# Mutating a minibinder against Prochlorococcus MinC

The target was the probable septum site-determining protein MinC from Prochlorococcus.

Target sequence: MSLNNLNKKENFISIQLLSENWAEELRLSIKGYQKGFIKINSGALPLTCKDINELKRICNGVGMEIISIESTNAESIVSASALGLNANLKLKDNVFTEVKSDFKDLSESKVNAALLFHKGTLRSGEVLEADEDILILGDVNPGATVLAGGNVMIWGRLLGIAHAGKYGNNQAKITALQLRPVQLRIANKIARGPKEKPELGLAEEATIQEEVIVIKPARTT

Starting minibinder: SLEEKLEEVLERQSKVHEQLAEEGQKRYAGDPEKLKAYLVRLFEIFVTEMSYVVEELKEAERRARR

This is the structural model for those sequences.
């Protein structure tokens, strides 16, 4: 079959981005293409959602659509997944690209405590307890309880009970992608779930401020 | 609606997040401090990036109402 214009116009091309000047690299690489699908390999570049939206805008400007992002950088994979793109962490025998972070010095002894990582949703009647920080990849359903010596982080919805700082750490905090608990406890303070509807879609964080539990949008500072 | 779009994004992400966690556990198997830093950092990045996504969706909804 000759490259039937319809079949060839749905070409799938792959583009490798190599440097921090990736926008210009992309523009040059797709110059002369008019329609099709692009797989982008961003290598170790630490792309945000804003960066990936710029890539999408550049491609769409010439009629190309990004169908996937490949990367060795886990931060870029998180960003692409947040936008709903197919995101493939490249599984090579090469070194896994470490997440860039401001946490270079882990000399904070309490922060250096081990983490209990739990994959899965806690169902009614289940209790997850640890002396450390707890990170859950999943939901905490009504009737389930999480108790941590340190922080509680829920990569999902908190619908049950969470207790951070169970030994009296007033600096502990509870963070969830949706914070709609039956009850919160931090150290010796107790709060019921808020009656006001929190802002949709924003992760929230509970902390003690002036002897009471306060819930605010979660921010990385 | 905004809620529907957000739920679709969150549902598609779970397998990717599981893969990232599995890779971190393999990479840092002998170093629980680095594993903690890796997992917590990725959680924090996701929280930040979802804030951006939510704001973009809100802006798109406002434009559609005009």
């Amino acid at each position: 079959m000759s490259l039937n214009n319809l079949n060839k116009k749905e070409n799938f091309i792959s583009i490798q981005l190599l440097s921090e000047n990736w926008a210009e690299e992309l523009r040059l690489s797709i110059k002369g293409y008019q329609k099709g699908f692009i797989k982008i390999n961003s290598g170790a570049l630490p792309l945000t959602c804003k960066d990936i939206n710029e890539l999408k805008r550049i491609c769409n400007g010439v009629g190309m659509e990004i169908i996937s992002i490949e990367s060795t950088n886990a931060e870029s994979i998180v960003s692409a997944s947040a936008l709903g793109l197919n995101a493939n962490l490249k599984l090579k025998d090469n070194v896994f690209t470490e997440v860039k972070s401001d946490f270079k010095d882990l000399s904070e002894s309490k922060v250096n405590a081990a983490l209990l990582f739990h994959k899965g949703t806690l169902r009614s009647g289940e209790v997850l307890e640890a002396d450390e920080d707890i990170l859950i990849l999943g939901d905490v359903n009504p009737g389930a309880t999480v108790l941590a010596g340190g922080n509680v982080m829920i990569w999902g919805r908190l619908l049950g009970i969470a207790h951070a700082g169970k030994y009296g750490n007033n600096q502990a905090k509870i963070t969830a992608l949706q914070l709609r608990p039956v009850q919160l406890r931090i150290a010796n303070k107790i709060a019921r779930g808020p009656k006001e509807k929190p802002e949709l879609g924003l992760a929230e964080e509970a902390t003690i401020q002036e002897e009471v539990i306060v819930i605010k949008p979660a921010r990385t500072t | 609606s905004l809620e529907e779009k957000l739920e679709e994004v969150l549902e598609r992400q779970s397998k990717v997040h599981e893969q990232l966690a599995e890779e971190g556990q393999k990479r840092y198997a002998g170093d629980p401090e680095k594993l903690k830093a890796y997992l917590v950092r990725l959680f924090e990045i996701f929280v930040t990036e979802m804030s951006y996504v939510v704001e973009e969706l809100k802006e798109a909804e406002r434009r559609a109402r005009r």

All structures and binding outcomes here are computed predictions, with no affinity measurements behind them.

## Design 1

Changing valine 16 to threonine, in the binder's first helix, gave a predicted gain. Valine had rested against the target's Ser81, and threonine kept that contact while adding a hydrogen bond to it. The two side chains are nearly the same shape, so the benefit probably came from giving the serine a polar partner without adding bulk. This design became the current lead.

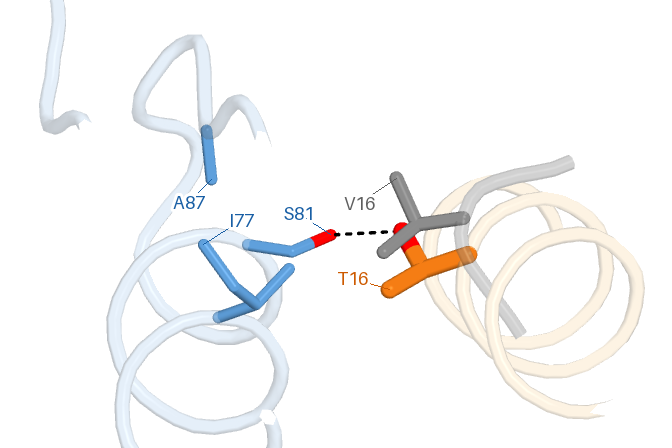
Valine 16 to threonine near the target's Ile77, Ser81 and Ala87, with the old side chain in gray, the new one in orange and target residues in blue. Only one of the repeated predictions is pictured each time, with dashes for its possible hydrogen bonds; some don't hold up in repeat predictions, and the text doesn't count them.

## Design 2

Mutating threonine 16 to histidine caused a large predicted loss. Histidine still touched and hydrogen-bonded to the target's Ser81, so that bond alone was not enough. The binder's Gln13 lost its own bond to the serine, suggesting that the ring disturbed a site better suited to a small residue. Thr16 stayed.

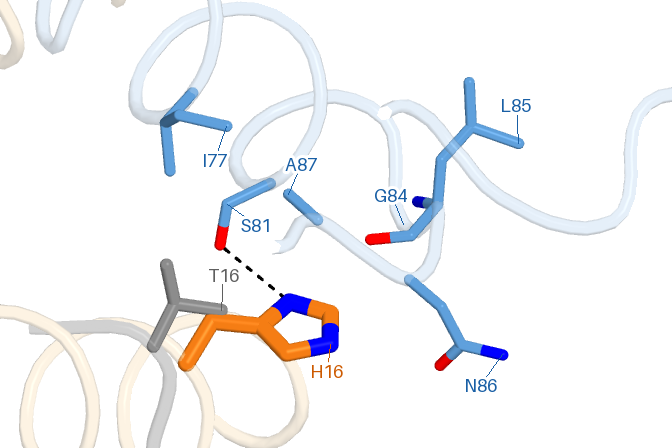
Threonine 16 to histidine beside the target's Ser81, Gly84 and Leu85.

## Design 3

Valine 54 to leucine, in the second helix, left predicted binding essentially unchanged. Both side chains lay against Gly201 in a target loop, and the extra carbon found no new partner. The current lead kept its valine.

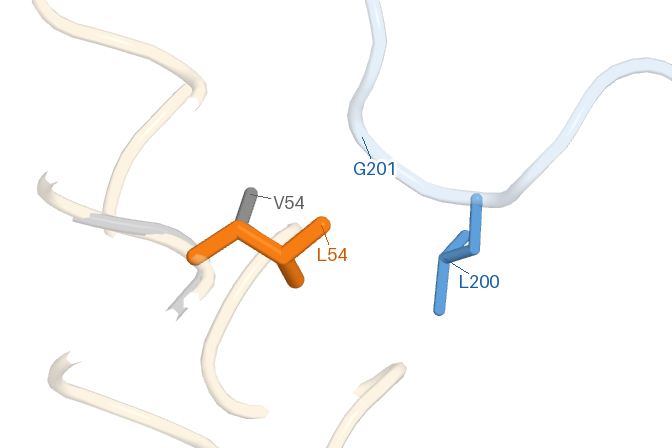
Valine 54 to leucine next to the target's Leu200 and Gly201.

## Design 4

Four mutations came together: glutamine 13 to serine and leucine 20 to methionine in the first helix, and glutamate 33 to arginine and glutamate 56 to aspartate in the second. The prediction hardly moved.

The short serine gave up glutamine's hydrogen bonds to the target's Ser81 and Val78 backbone. Methionine stayed on the hydrophobic patch at Ala74 and Ile77, exchanging Leu89 for Val78. Arg33 reached the target's Ala113, and Asp56 preserved a hydrogen bond to Asn53. Gains and losses may have cancelled, and none of the four was kept.

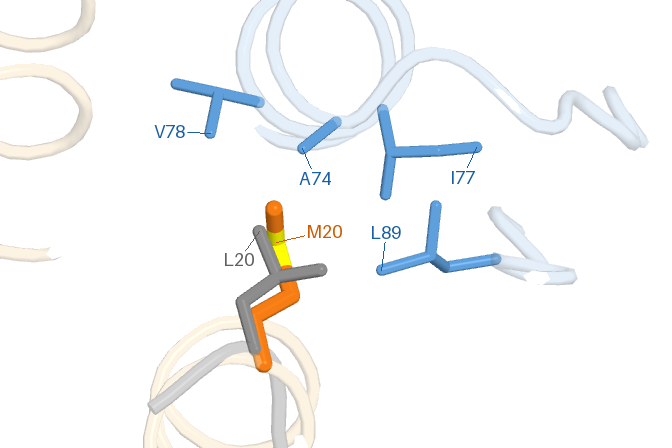
Leucine 20 to methionine among the target's Ala74, Ile77, Val78 and Leu89.

## Design 5

Leucine 10 to isoleucine, in the first helix, was combined with lysine 36 to isoleucine, leucine 42 to lysine and valine 54 to isoleucine in the second. A large predicted loss followed, and the binder could no longer be placed reliably.

In the current lead, Lys36 formed a salt bridge with the target's Asp133, which isoleucine cannot do. Leu42 lay against the target's Ala74, a poor neighbor for a charge. Either change seemed more disruptive than the conservative swaps near the target's Leu177 and Gly201, but the cause was not isolated. All four were dropped.

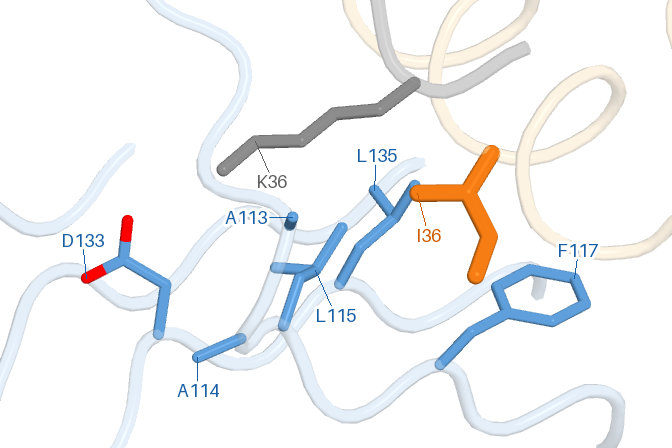
Lysine 36 to isoleucine, shown with the target's Ala114, Leu115 and Asp133.

## Design 6

A predicted gain came from pairing leucine 6 to isoleucine with lysine 36 to arginine. Ile6, early in the first helix, kept the contact with the target's Leu200. Arg36 lay along Ala114 and Leu115 and paired with Asp133, as lysine had.

Nearby, the binder's Glu7 reached Leu200 and its Glu33 hydrogen-bonded to the Ala113 backbone. Arginine's broad charged group may suit the aspartate better, but neither mutation was tested alone. Both entered the current lead.

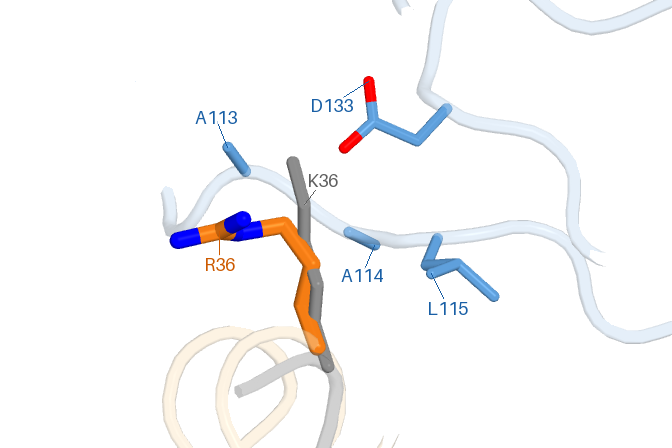
Lysine 36 to arginine beside the target's Ala113, Ala114, Leu115 and Asp133.

## Design 7

This design changed isoleucine 6 to phenylalanine, glutamate 22 to tyrosine and glutamate 23 to leucine in the first helix, plus glutamate 49 to threonine in the second. It was predicted to bind about as well as the current lead.

Phe6 spread across the target's Leu200 and Gly201, while Tyr22 gave up a salt bridge to Lys119. Leu23 kept Leu91 but lost Leu89. Thr49 retained only Val78, losing Thr48 and the hydrogen bond to the Cys49 backbone. New hydrophobic contacts may have offset the polar losses. The set was not adopted.

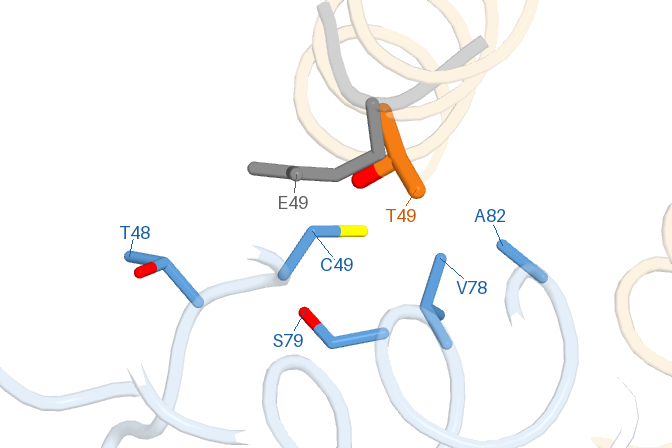
Glutamate 49 to threonine near the target's Thr48, Cys49 and Val78.

## Design 8

Histidine 17 to leucine, in the first helix, made no appreciable difference to predicted binding. Histidine had touched the target's Leu137 and Trp155, and leucine kept only the tryptophan. Covering that aromatic side chain apparently did not require a polar ring. The current lead was unchanged.

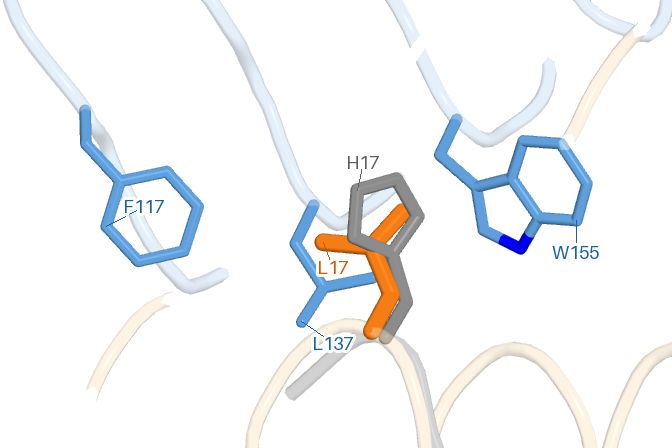
Histidine 17 to leucine with the target's Phe117, Leu137 and Trp155.

## Design 9

With glutamate 33 to alanine and isoleucine 45 to valine, both in the second helix, predicted binding held level. Alanine lost the hydrogen bond to the target's Ala113 backbone, while valine maintained the contacts with Glu75 and Val78. That hydrogen bond therefore looked dispensable. The pair was set aside.

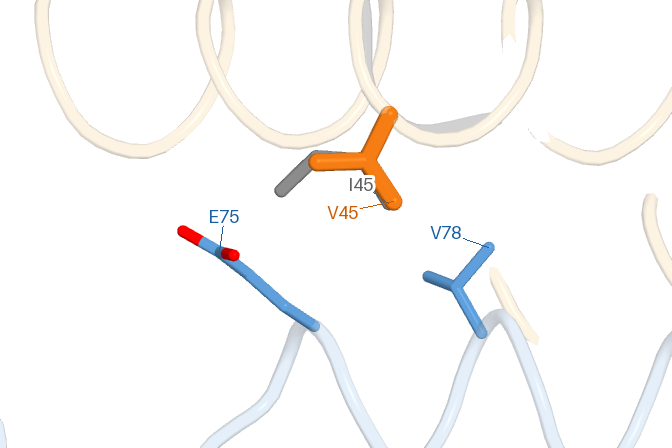
Isoleucine 45 to valine against the target's Glu75 and Val78.

## Design 10

On its own, isoleucine 45 to valine was neutral in the prediction. The smaller branched side chain again met the target's Glu75 and Val78, suggesting that isoleucine's extra carbon contributed little. The current lead stood.

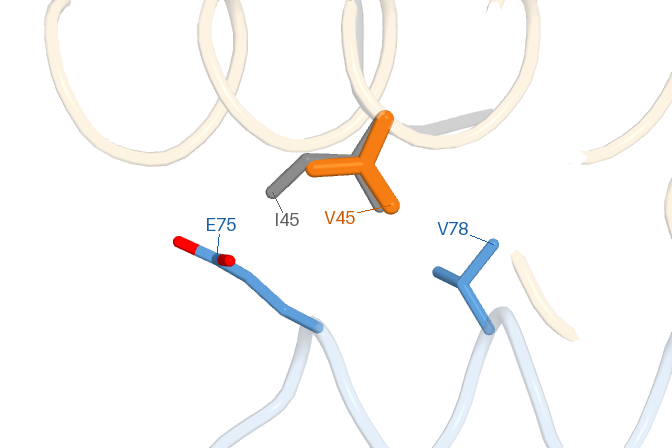
Isoleucine 45 to valine, with the target's Glu75 and Val78 alongside.

## Design 11

Isoleucine 6 to threonine and glutamine 25 to methionine, both in the first helix, produced neither a predicted gain nor a loss. Thr6 still touched the target's Leu200, and Met25 took over glutamine's contact with Phe117. Both positions seemed tolerant of a change in polarity, and neither mutation was retained.

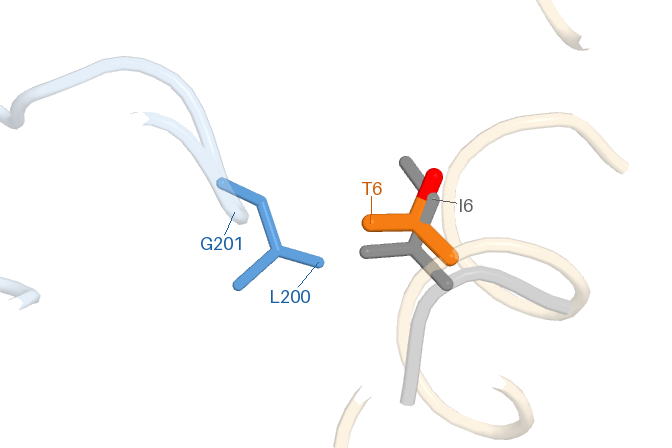
Isoleucine 6 to threonine near the target's Leu200 and Gly201.

## Design 12

Isoleucine 6 to valine, threonine 16 to valine and glutamate 18 to arginine in the first helix accompanied phenylalanine 43 to alanine in the second. The predicted loss was large.

Phe43 had filled a mostly hydrophobic site formed by the target's Leu135, Met153, Ile154, Trp155 and Thr175. Alanine only grazed the first two, and the binder moved on the target. Emptying this site was a likely cause, though not the only candidate. Val16 lacked the hydrogen bond to the target's Ser81, Val6 left Leu200, and Arg18 lost Leu137 and Lys119, whose charge could repel it. Nothing was carried forward.

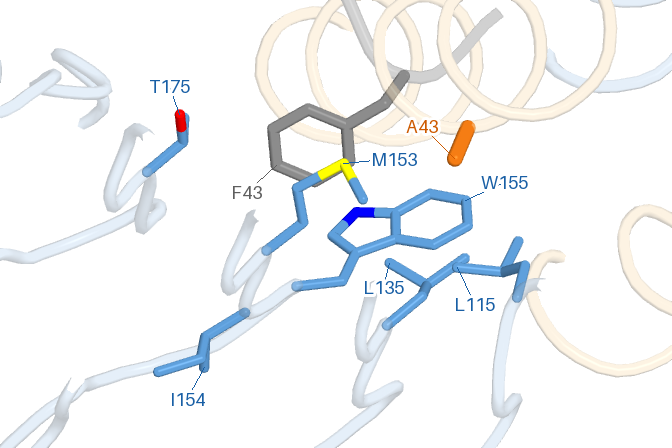
Phenylalanine 43 to alanine among the target's Leu135, Met153, Ile154, Trp155 and Thr175.

## Design 13

Glutamate 7 to arginine, in the first helix, was combined with histidine 17 to leucine, glutamate 33 to alanine and isoleucine 45 to valine. Together they yielded a predicted gain.

Arg7 lay against the target's Leu200, as glutamate had. Leu17 now touched Phe117 as well as Trp155, and Val45 held Glu75 and Val78. Ala33 gave up the bond to the target's Ala113, which the binder's Arg36 now contacted.

Three of these mutations had been neutral earlier, which pointed to Arg7 or to a combined effect. Arg7 was never tested alone, and the contacts offered no clear explanation. All four passed into the current lead.

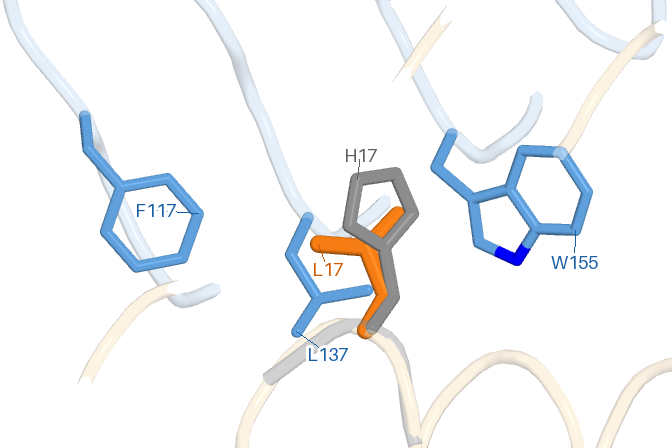
Histidine 17 to leucine near the target's Phe117, Leu137 and Trp155.

## Design 14

Shortening leucine 17 to valine brought a predicted loss. Valine kept the target's Trp155 but traded Phe117 for Leu137. In the binder's second helix, Phe46 lost contact with Val78 and Met50 with Trp155. A short, branched side chain probably filled this site less well than leucine or histidine, so Leu17 remained.

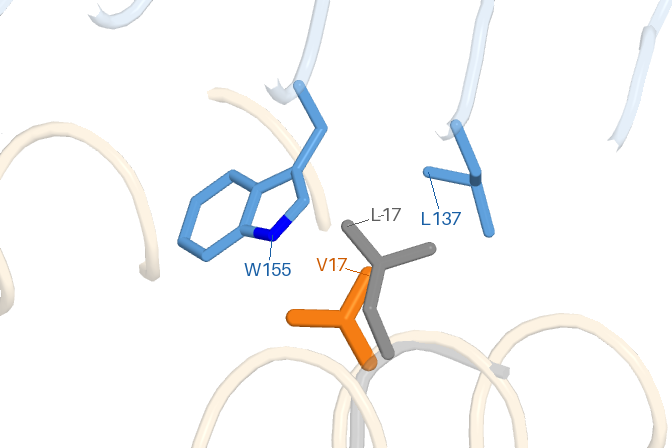
Leucine 17 to valine by the target's Leu137 and Trp155, with the old binder laid onto the new pose.

## Design 15

Valine 45 to isoleucine and tyrosine 52 to phenylalanine, both in the second helix, left the prediction where it was. Position 45 again touched the target's Glu75 and Val78. Phe52 stayed against Cys49 and Lys50 but lacked the hydroxyl that had bonded to Asn53, suggesting that this bond added little. Neither was taken up.

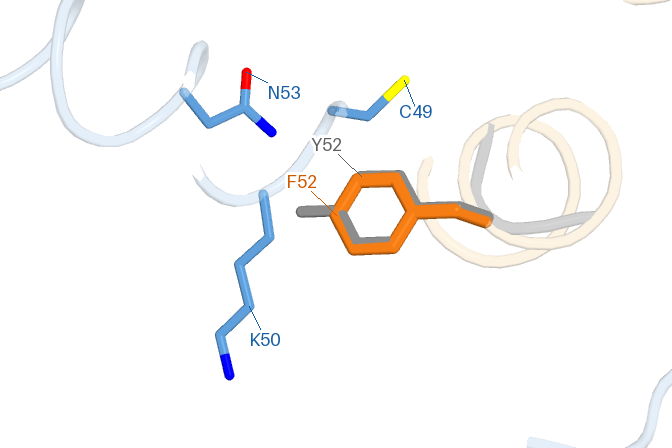
Tyrosine 52 to phenylalanine beside the target's Cys49, Lys50 and Asn53.

## Design 16

Alanine 33 to glutamate together with glutamate 49 to lysine led to a predicted loss. Glu33 found no lasting partner. Lys49 gained a salt bridge to the target's Glu75 and a hydrogen bond to Ser79, but gave up Thr48 and the bond to the Cys49 backbone. The binder's Leu20 and Tyr38 also lost contact with Ala74.

Threonine had shed the same backbone bond in design 7 without a net penalty, so lysine may instead have unsettled the surrounding fit. Its role was not isolated, and both mutations were discarded.

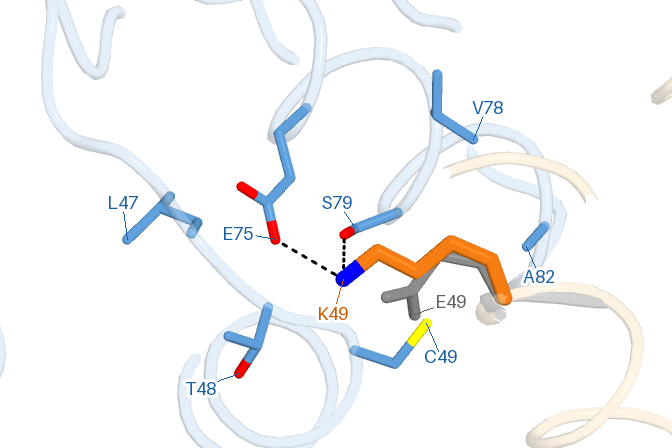
Glutamate 49 to lysine among the target's Thr48, Cys49, Glu75, Val78 and Ser79.

## Design 17

The mutations were leucine 17 to arginine, glutamate 23 to lysine, phenylalanine 43 to tryptophan and tyrosine 52 to glutamate. They caused a large predicted loss.

The binder settled into a different position. Trp43 left the target's Leu135 and Met153 and reached toward Ala176, Leu177 and Ala203. Arg17 brought a charge against Trp155 and lost Phe117, while Glu52 only brushed the surface tyrosine had covered. Lys23 bonded to the target's Leu89 backbone, but the binder's Gln13 lost Ser81. The oversized ring and the misplaced charge were both plausible causes. The current lead was retained.

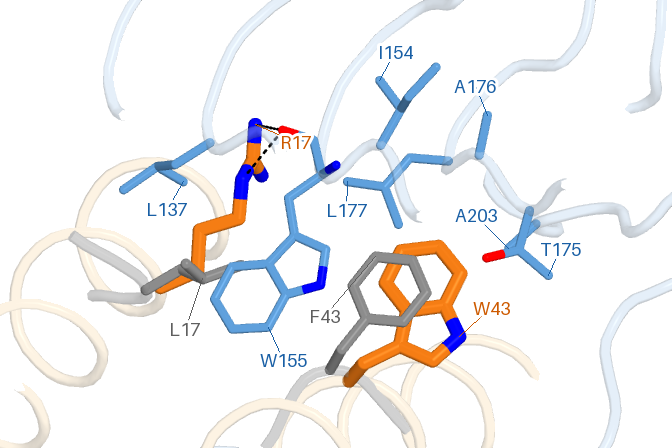
Phenylalanine 43 to tryptophan and leucine 17 to arginine around the target's Ile154, Trp155, Thr175 and Leu177.

## Design 18

Glutamate 11 to arginine and leucine 17 to phenylalanine, both in the first helix, gave no predicted change. Neither residue at position 11 engaged the target consistently. Phe17 kept the target's Trp155 and exchanged Phe117 for Leu135 and Leu137, so the site apparently had room for a larger uncharged side chain. The pair was not kept.

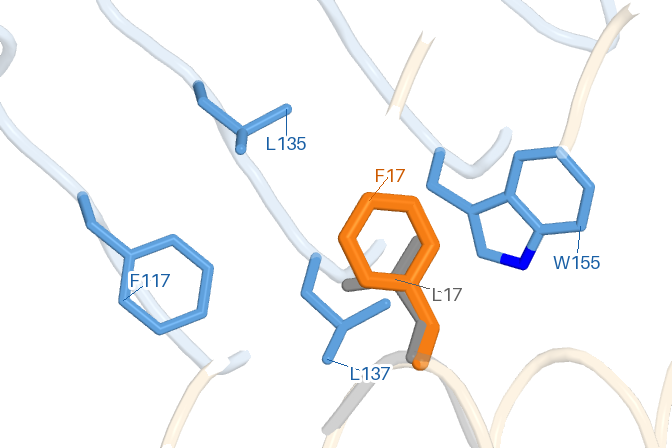
Glutamate-independent view of leucine 17 to phenylalanine with the target's Phe117, Leu135, Leu137 and Trp155.

## The final design

Design 13 was the best overall, with a confidently modelled interface and a large predicted gain over the start. It carried Ile6, Arg7, Thr16, Leu17, Ala33, Arg36 and Val45.

Final sequence: SLEEKIREVLERQSKTLEQLAEEGQKRYAGDPAKLRAYLVRLFEVFVTEMSYVVEELKEAERRARR

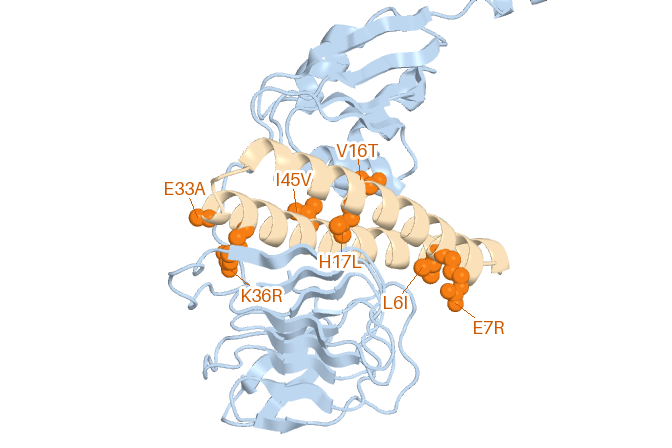
The final complex, with the target in pale blue, the binder in pale orange and side chains that differ from the start as orange spheres.

## What this target wants

The predictions favored uncharged side chains over the target's hydrophobic strands around Trp155. Binder position 43 was best left as phenylalanine, since designs with alanine or tryptophan there fared far worse, although both carried other mutations. Position 17 accepted leucine, histidine or phenylalanine, while valine brought a predicted loss.

Along the target's Ala74 to Ala82 helix, the clearest preference was for a small hydrogen-bonding residue, threonine, at binder position 16 opposite Ser81. The binder's Leu20, Val45 and Phe46 supplied hydrophobic contact there. Every improved design also kept a positive charge at position 36, facing the target's Asp133. Binder positions 6, 33, 45 and 54 tolerated several side chains.

The predictions argued against histidine at 16 and, less certainly, against charges at 17 and 42 or lysine at 49. An added salt bridge or hydrogen bond was no guarantee of a predicted gain when neighboring contacts were lost.